# Side-chain choices in a minibinder against a tRNA methyltransferase

The target is tRNA (pseudouridine(54)-N(1))-methyltransferase from Thermoproteus, or possibly one domain of it.

Target sequence: MSFLIKSDTACWRDFPPEPLVKGRADVLLDFALEALRAGASRVYLTFCDGVVVEVEQTSARSARELARELPNMRRYEASLRDIVGRWAGPVFYLHESGIDIDRASIPRDSLIVVGDQDGLSQEDEEFLRGRATWVSIGPLPYLSWFCAPYVARKMGLSPRRQ

The binder is an 81-residue miniprotein with this starting sequence: QYLKYWSPGDPPTQEIAQAALNMWKFIVDDFKKDPSFLEIDAYLMNRLQSMLESPGIQKVMTPEQRALFEKLKRETEELLQ

Predicted structure:
Amino acid sequence: MSFLIKSDTACWRDFPPEPLVKGRADVLLDFALEALRAGASRVYLTFCDGVVVEVEQTSARSARELARELPNMRRYEASLRDIVGRWAGPVFYLHESGIDIDRASIPRDSLIVVGDQDGLSQEDEEFLRGRATWVSIGPLPYLSWFCAPYVARKMGLSPRRQ
Amino acid sequence: QYLKYWSPGDPPTQEIAQAALNMWKFIVDDFKKDPSFLEIDAYLMNRLQSMLESPGIQKVMTPEQRALFEKLKRETEELLQ
């Protein structure tokens, strides 16, 4: 199971972020750490300027440490639409209006799309309406970094050794 | 905004406190049903407790939120003994 988080405010051209909250890059970094801890195979960090970093493993224990490692990871030019459009397996989008996750079946080859602190743009959501199953993890607000661990627990994924 | 983010530099709110309490309760309940995820569940429960223990979050919690915080804290301590 892989995750994609997109920022419309954190840009790769400004990397590394100084301070870490610049463009809210901290949201992306913390999400990636918790998703990998929870057993995600890969996290696609999609930056505001069409750059993607693939995070598969890290010894980083903080968002600051991960930020130092990102330049050494696989990186390329792509959009959310490019990654989702090329994804061979099922695609899900975490959103409050989605079907209850307890009624969803999320296979291990799925890509789960998550917005940043402001959510996804209207354009990205329109694209996902035609491509992804929208799922809700509950009726109440959640912390973004918790979503991957929570999905993993609901779907019975094995945690990664940290 | 369905998915939120908070760090110590962000303004504390009752909404953020409630989100953290909800998630803490979900993990406590899941761990009681299936304790085979001890390492990750202990990490998540401890992280959520630490966030809620920040002075700003403590100050904004309602009496109901504080009661739930104290209940979850006690349960987590017993589960992780």

The site includes a target helix bearing Asp30, Glu34 and Arg37, a loop around Leu140 to Leu143, and the following helix, which carries Trp145, Phe146 and Arg153. The binder meets it mainly through its N-terminal loop and first two helices. All structures and binding outcomes here are computed, not measured.

Each variant makes one substitution in the incumbent, the best design so far.

## Around the start of helix 2

Binder Tyr43 lies against target Glu34 and Arg37 and hydrogen-bonds to the glutamate. What does Y43H do?

Result: Predicted affinity is higher, and this variant becomes the incumbent. His43 still touches both residues and now hydrogen-bonds to each. A compact ring that can both donate and accept hydrogen bonds probably suits this oppositely charged pair.

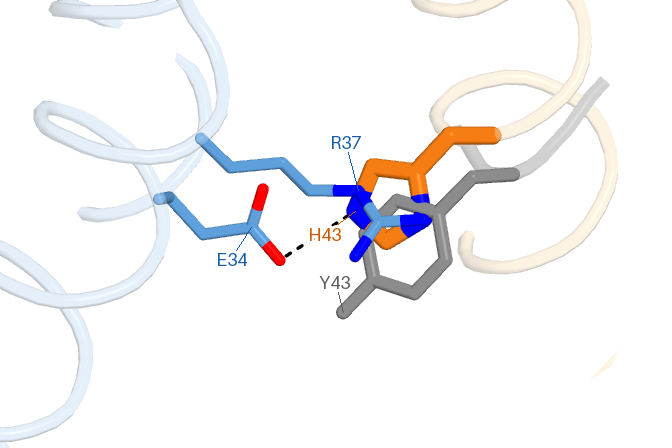
Y43H, with the old side chain in gray, the new one in orange, and target Glu34 and Arg37 in blue. Each close-up shows one of several predicted models, with close polar atoms joined by dashes; the text follows the consensus of the predictions, so the two can differ.

Binder Phe31, in helix 1, only grazes target Arg153. Does adding a hydroxyl with F31Y matter?

Result: The variant scores about level with the incumbent, so Phe31 stays. Tyrosine is just as marginal to Arg153, suggesting that its hydroxyl finds no useful partner.

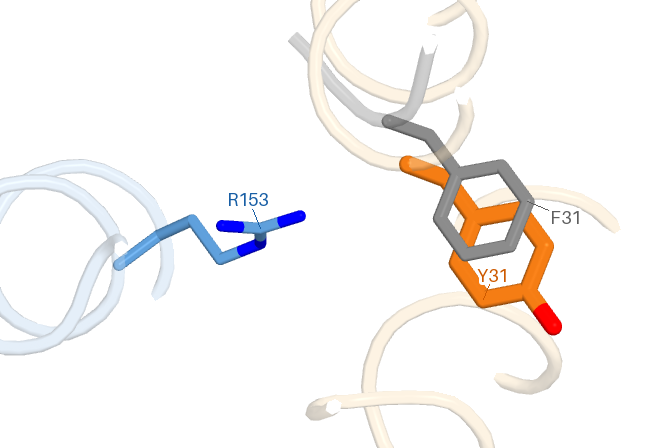
F31Y beside target Arg153.

In the loop before helix 2, binder Phe37 rests on target Arg153 and Gly156. How does F37H fare?

Result: Predicted affinity is essentially unchanged, and the substitution is not kept. His37 hydrogen-bonds to Arg153 and touches target Pro159, while binder Asp41 loses its packing against Arg153. Gains and losses may cancel.

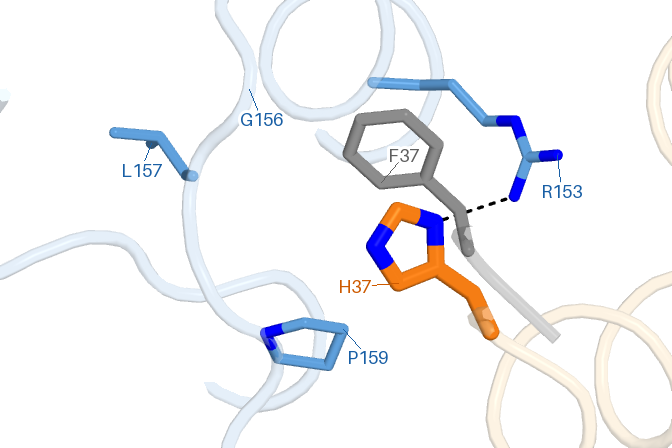
F37H with target Arg153, Gly156, Leu157 and Pro159.

Binder Glu39, in helix 2, brushes target Pro159. What follows from shortening it with E39D?

Result: The two designs score alike, and the incumbent stands. Asp39 makes only glancing contact with target Arg161, so neither acid seems to contribute much.

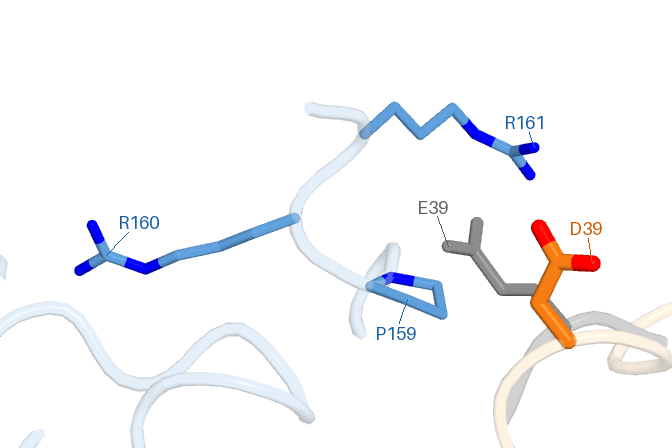
E39D near target Pro159, Arg160 and Arg161.

Binder Asp41, also in helix 2, sits against target Arg153 and forms a salt bridge with it. What is the effect of D41L?

Result: This variant scores below the incumbent and is dropped. Leucine hardly reaches Arg153 and cannot pair with its charge, which is the likely cost.

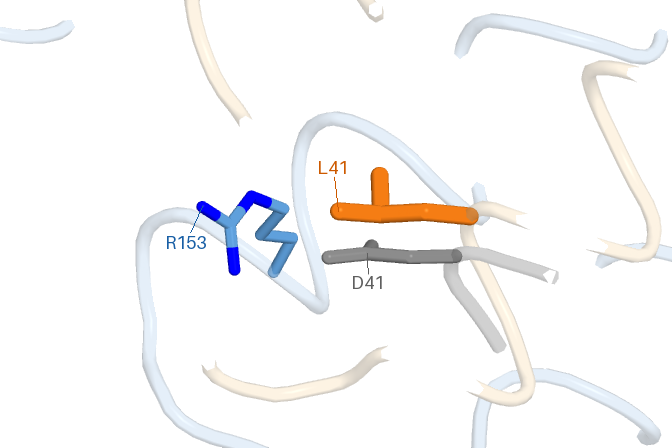
D41L beside target Arg153.

## Facing the target's loop and aromatic patch

Binder Ala19, in helix 1, has only faint contact with target Pro141. How does A19V compare?

Result: It scores above the incumbent and is carried forward with His43. Val19 nestles against target Pro141 and Tyr142, plausibly filling space that alanine leaves empty. Among other gains, binder Phe26 reaches target Leu140, and binder Asp30 hydrogen-bonds to target Tyr150.

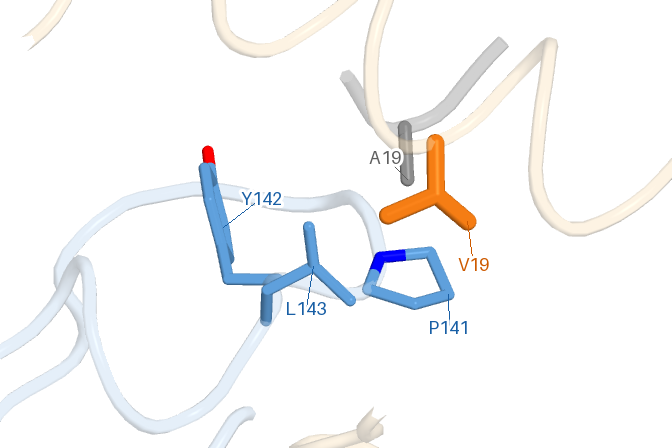
A19V with target Pro141, Tyr142 and Leu143.

Binder Leu48, in helix 2, leans on target Trp145. What happens with L48W?

Result: Predicted affinity is far lower, so Leu48 remains. Tryptophan touches target Leu143, Trp145 and Phe146, but binder Tyr5, Phe26 and Glu39 each lose a contact. The bulky ring may shift how the whole binder sits, outweighing its broader local contact.

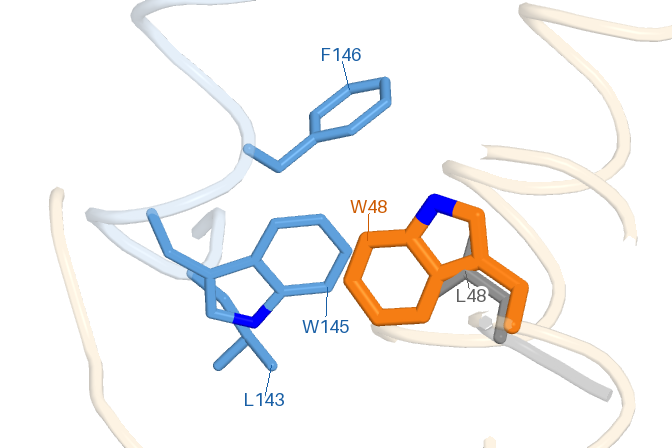
L48W with target Leu143, Trp145 and Phe146.

## The N-terminal loop

Binder Tyr2 contacts target His95, Glu96, Ile137, Leu140 and Tyr142. It hydrogen-bonds to Ser136 and the backbone of Ile137 and Gly138, and its own backbone pairs with that of Tyr142. Where does Y2P rank?

Result: It scores far below the incumbent and is discarded. Pro2 touches only target Asp118, and those hydrogen bonds disappear. Proline has neither the phenol ring nor a backbone NH, so the loop probably loses an anchor.

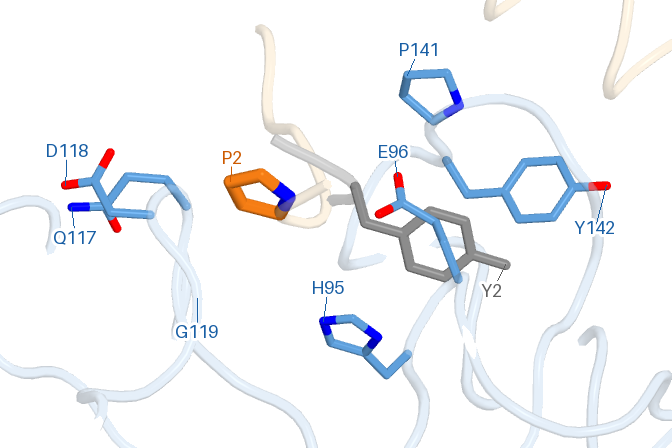
Y2P with target residues including His95, Glu96, Asp118 and Tyr142.

Further along the loop, binder Ser7 skims target Arg24 and Asp26. What does S7W bring?

Result: Predicted affinity is lower, and serine is retained. Trp7 gains a contact with target Val21, so the contacts do not explain the decline.

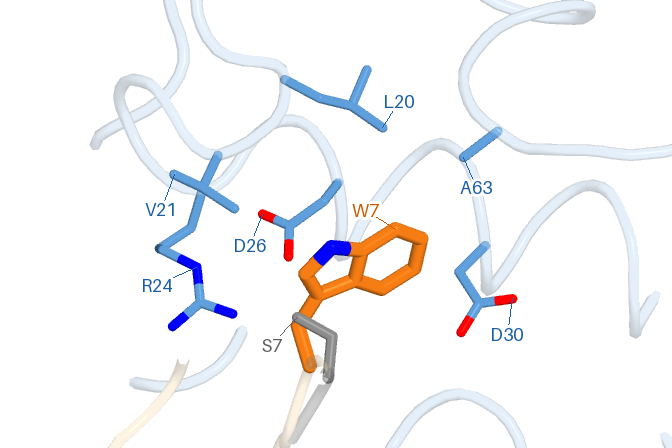
S7W with target residues including Val21, Arg24 and Asp26.

## Along helices 1 and 2

Binder Phe31 still sits at the fringe of target Arg153. How does F31Y fare now that Val19 is present?

Result: Again there is no appreciable change, and the incumbent holds. Tyr31 scarcely engages Arg153, and binder Phe26 loses contact with target Leu140 at no evident cost.

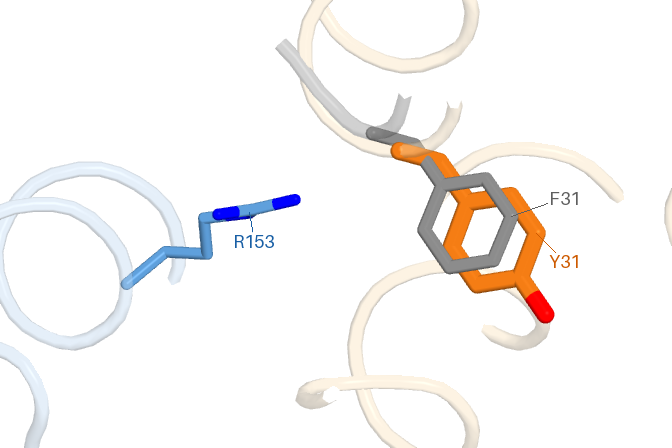
F31Y near target Arg153.

Binder Arg47, in helix 2, forms salt bridges with target Asp30 and Glu34 and lies against Glu34 and Trp145. What does R47I do?

Result: The variant scores far below the incumbent, which keeps its arginine. Ile47 retains only the Trp145 contact. Removing the positive partner of the target's acidic pair probably accounts for the drop.

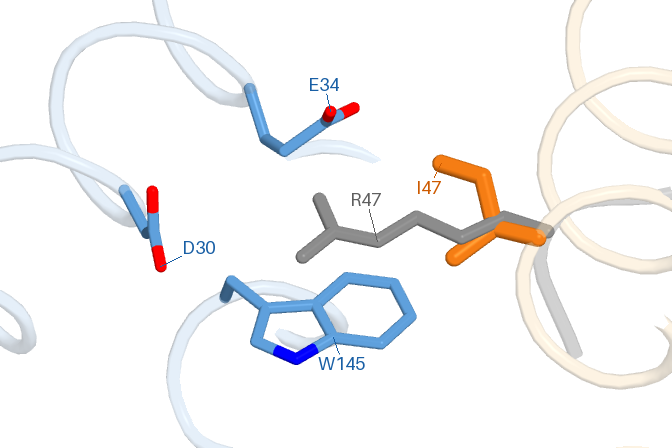
R47I with target Asp30, Glu34 and Trp145.

Binder Phe31, with its slight contact to target Arg153, can also be exchanged for an aliphatic residue. How does F31L compare?

Result: Predicted affinity is lower, so Phe31 stays. Leucine also just grazes Arg153, but binder Ile27 loses its packing on target Tyr150, and binder Asp30 loses its hydrogen bond there. Since tyrosine is tolerated at position 31, an aromatic ring may help hold neighboring binder residues in place.

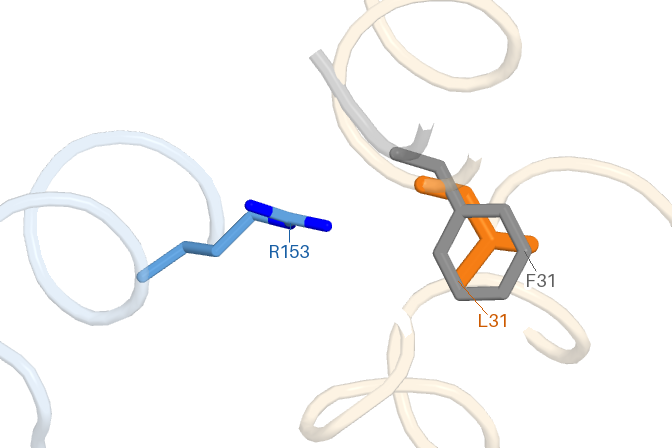
F31L beside target Arg153.

Binder Met23, in helix 1, lies among target Tyr142, Leu143 and Phe146. What is the effect of M23N?

Result: This variant scores above the incumbent and replaces it. Asn23 keeps contact with Tyr142 and Phe146 and adds hydrogen bonds to the backbone of target Pro141 and Leu143. The amide likely satisfies polar main-chain groups in a loop whose side chains are largely hydrophobic.

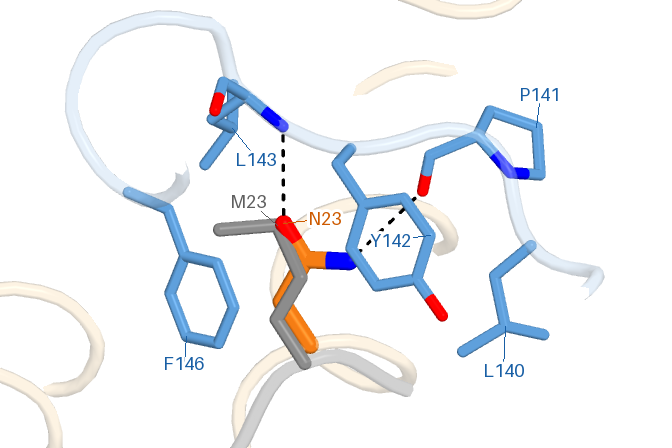
M23N with target Leu140, Pro141, Tyr142, Leu143 and Phe146.

Binder Ile40, in helix 2, touches target Pro149, Arg153 and Pro159. Does moving its branch point with I40L matter?

Result: Predicted affinity stays about the same, and Ile40 is kept. Leucine trades Pro149 for target Ala38 while holding the other two, apparently an even exchange.

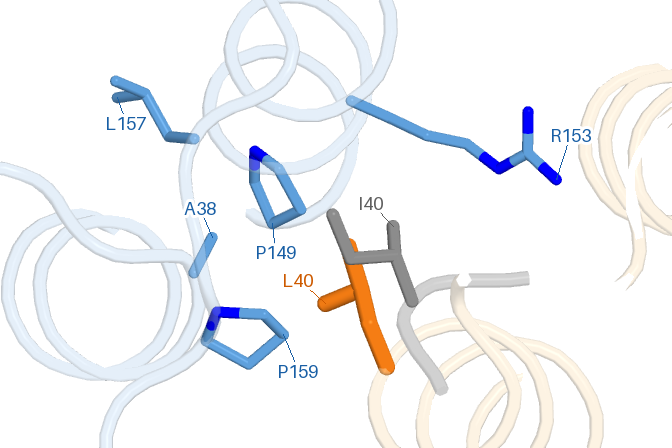
I40L with target Ala38, Pro149, Arg153, Leu157 and Pro159.

In the incumbent, binder Arg47 still bridges target Asp30 and Glu34 and rests on Trp145. Where does R47Y rank?

Result: It scores below the incumbent and is set aside. Tyr47 lies against Glu34 and Trp145 but forms neither salt bridge. As with isoleucine, packing seems unable to replace the charge.

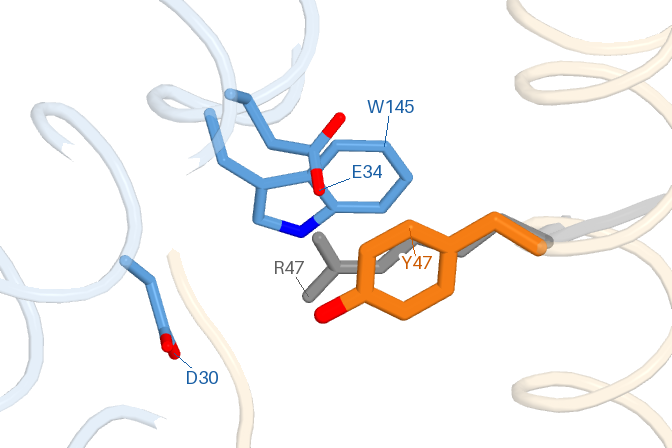
R47Y with target Asp30, Glu34 and Trp145.

## The whole interface

The best design combines Y43H, A19V and M23N, and its predicted affinity is far higher than that of the start. Its interface is modelled with confidence.

Final sequence: QYLKYWSPGDPPTQEIAQVALNNWKFIVDDFKKDPSFLEIDAHLMNRLQSMLESPGIQKVMTPEQRALFEKLKRETEELLQ

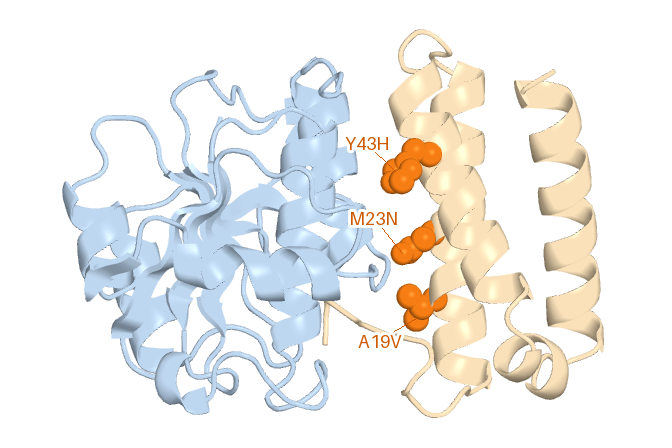
The final complex, with the target in pale blue, the binder in pale orange, and side chains that differ from the start as orange spheres.

The predictions favor a binder anchored by Tyr2, with its ring and hydrogen bonds, and by complementary charges: Arg47 facing target Asp30 and Glu34, and Asp41 facing target Arg153. They also favor a small hydrophobic valine at binder position 19, an amide at 23 that reaches the target's loop backbone, and a histidine at 43 that bonds to both target Glu34 and Arg37.

Binder position 31 appears to need an aromatic ring, while 37, 39 and 40 tolerate the similar side chains tried. The predictions argue against proline at 2, tryptophan at 7 or 48, leucine at 31, and trading the salt bridges at 41 or 47 for uncharged side chains.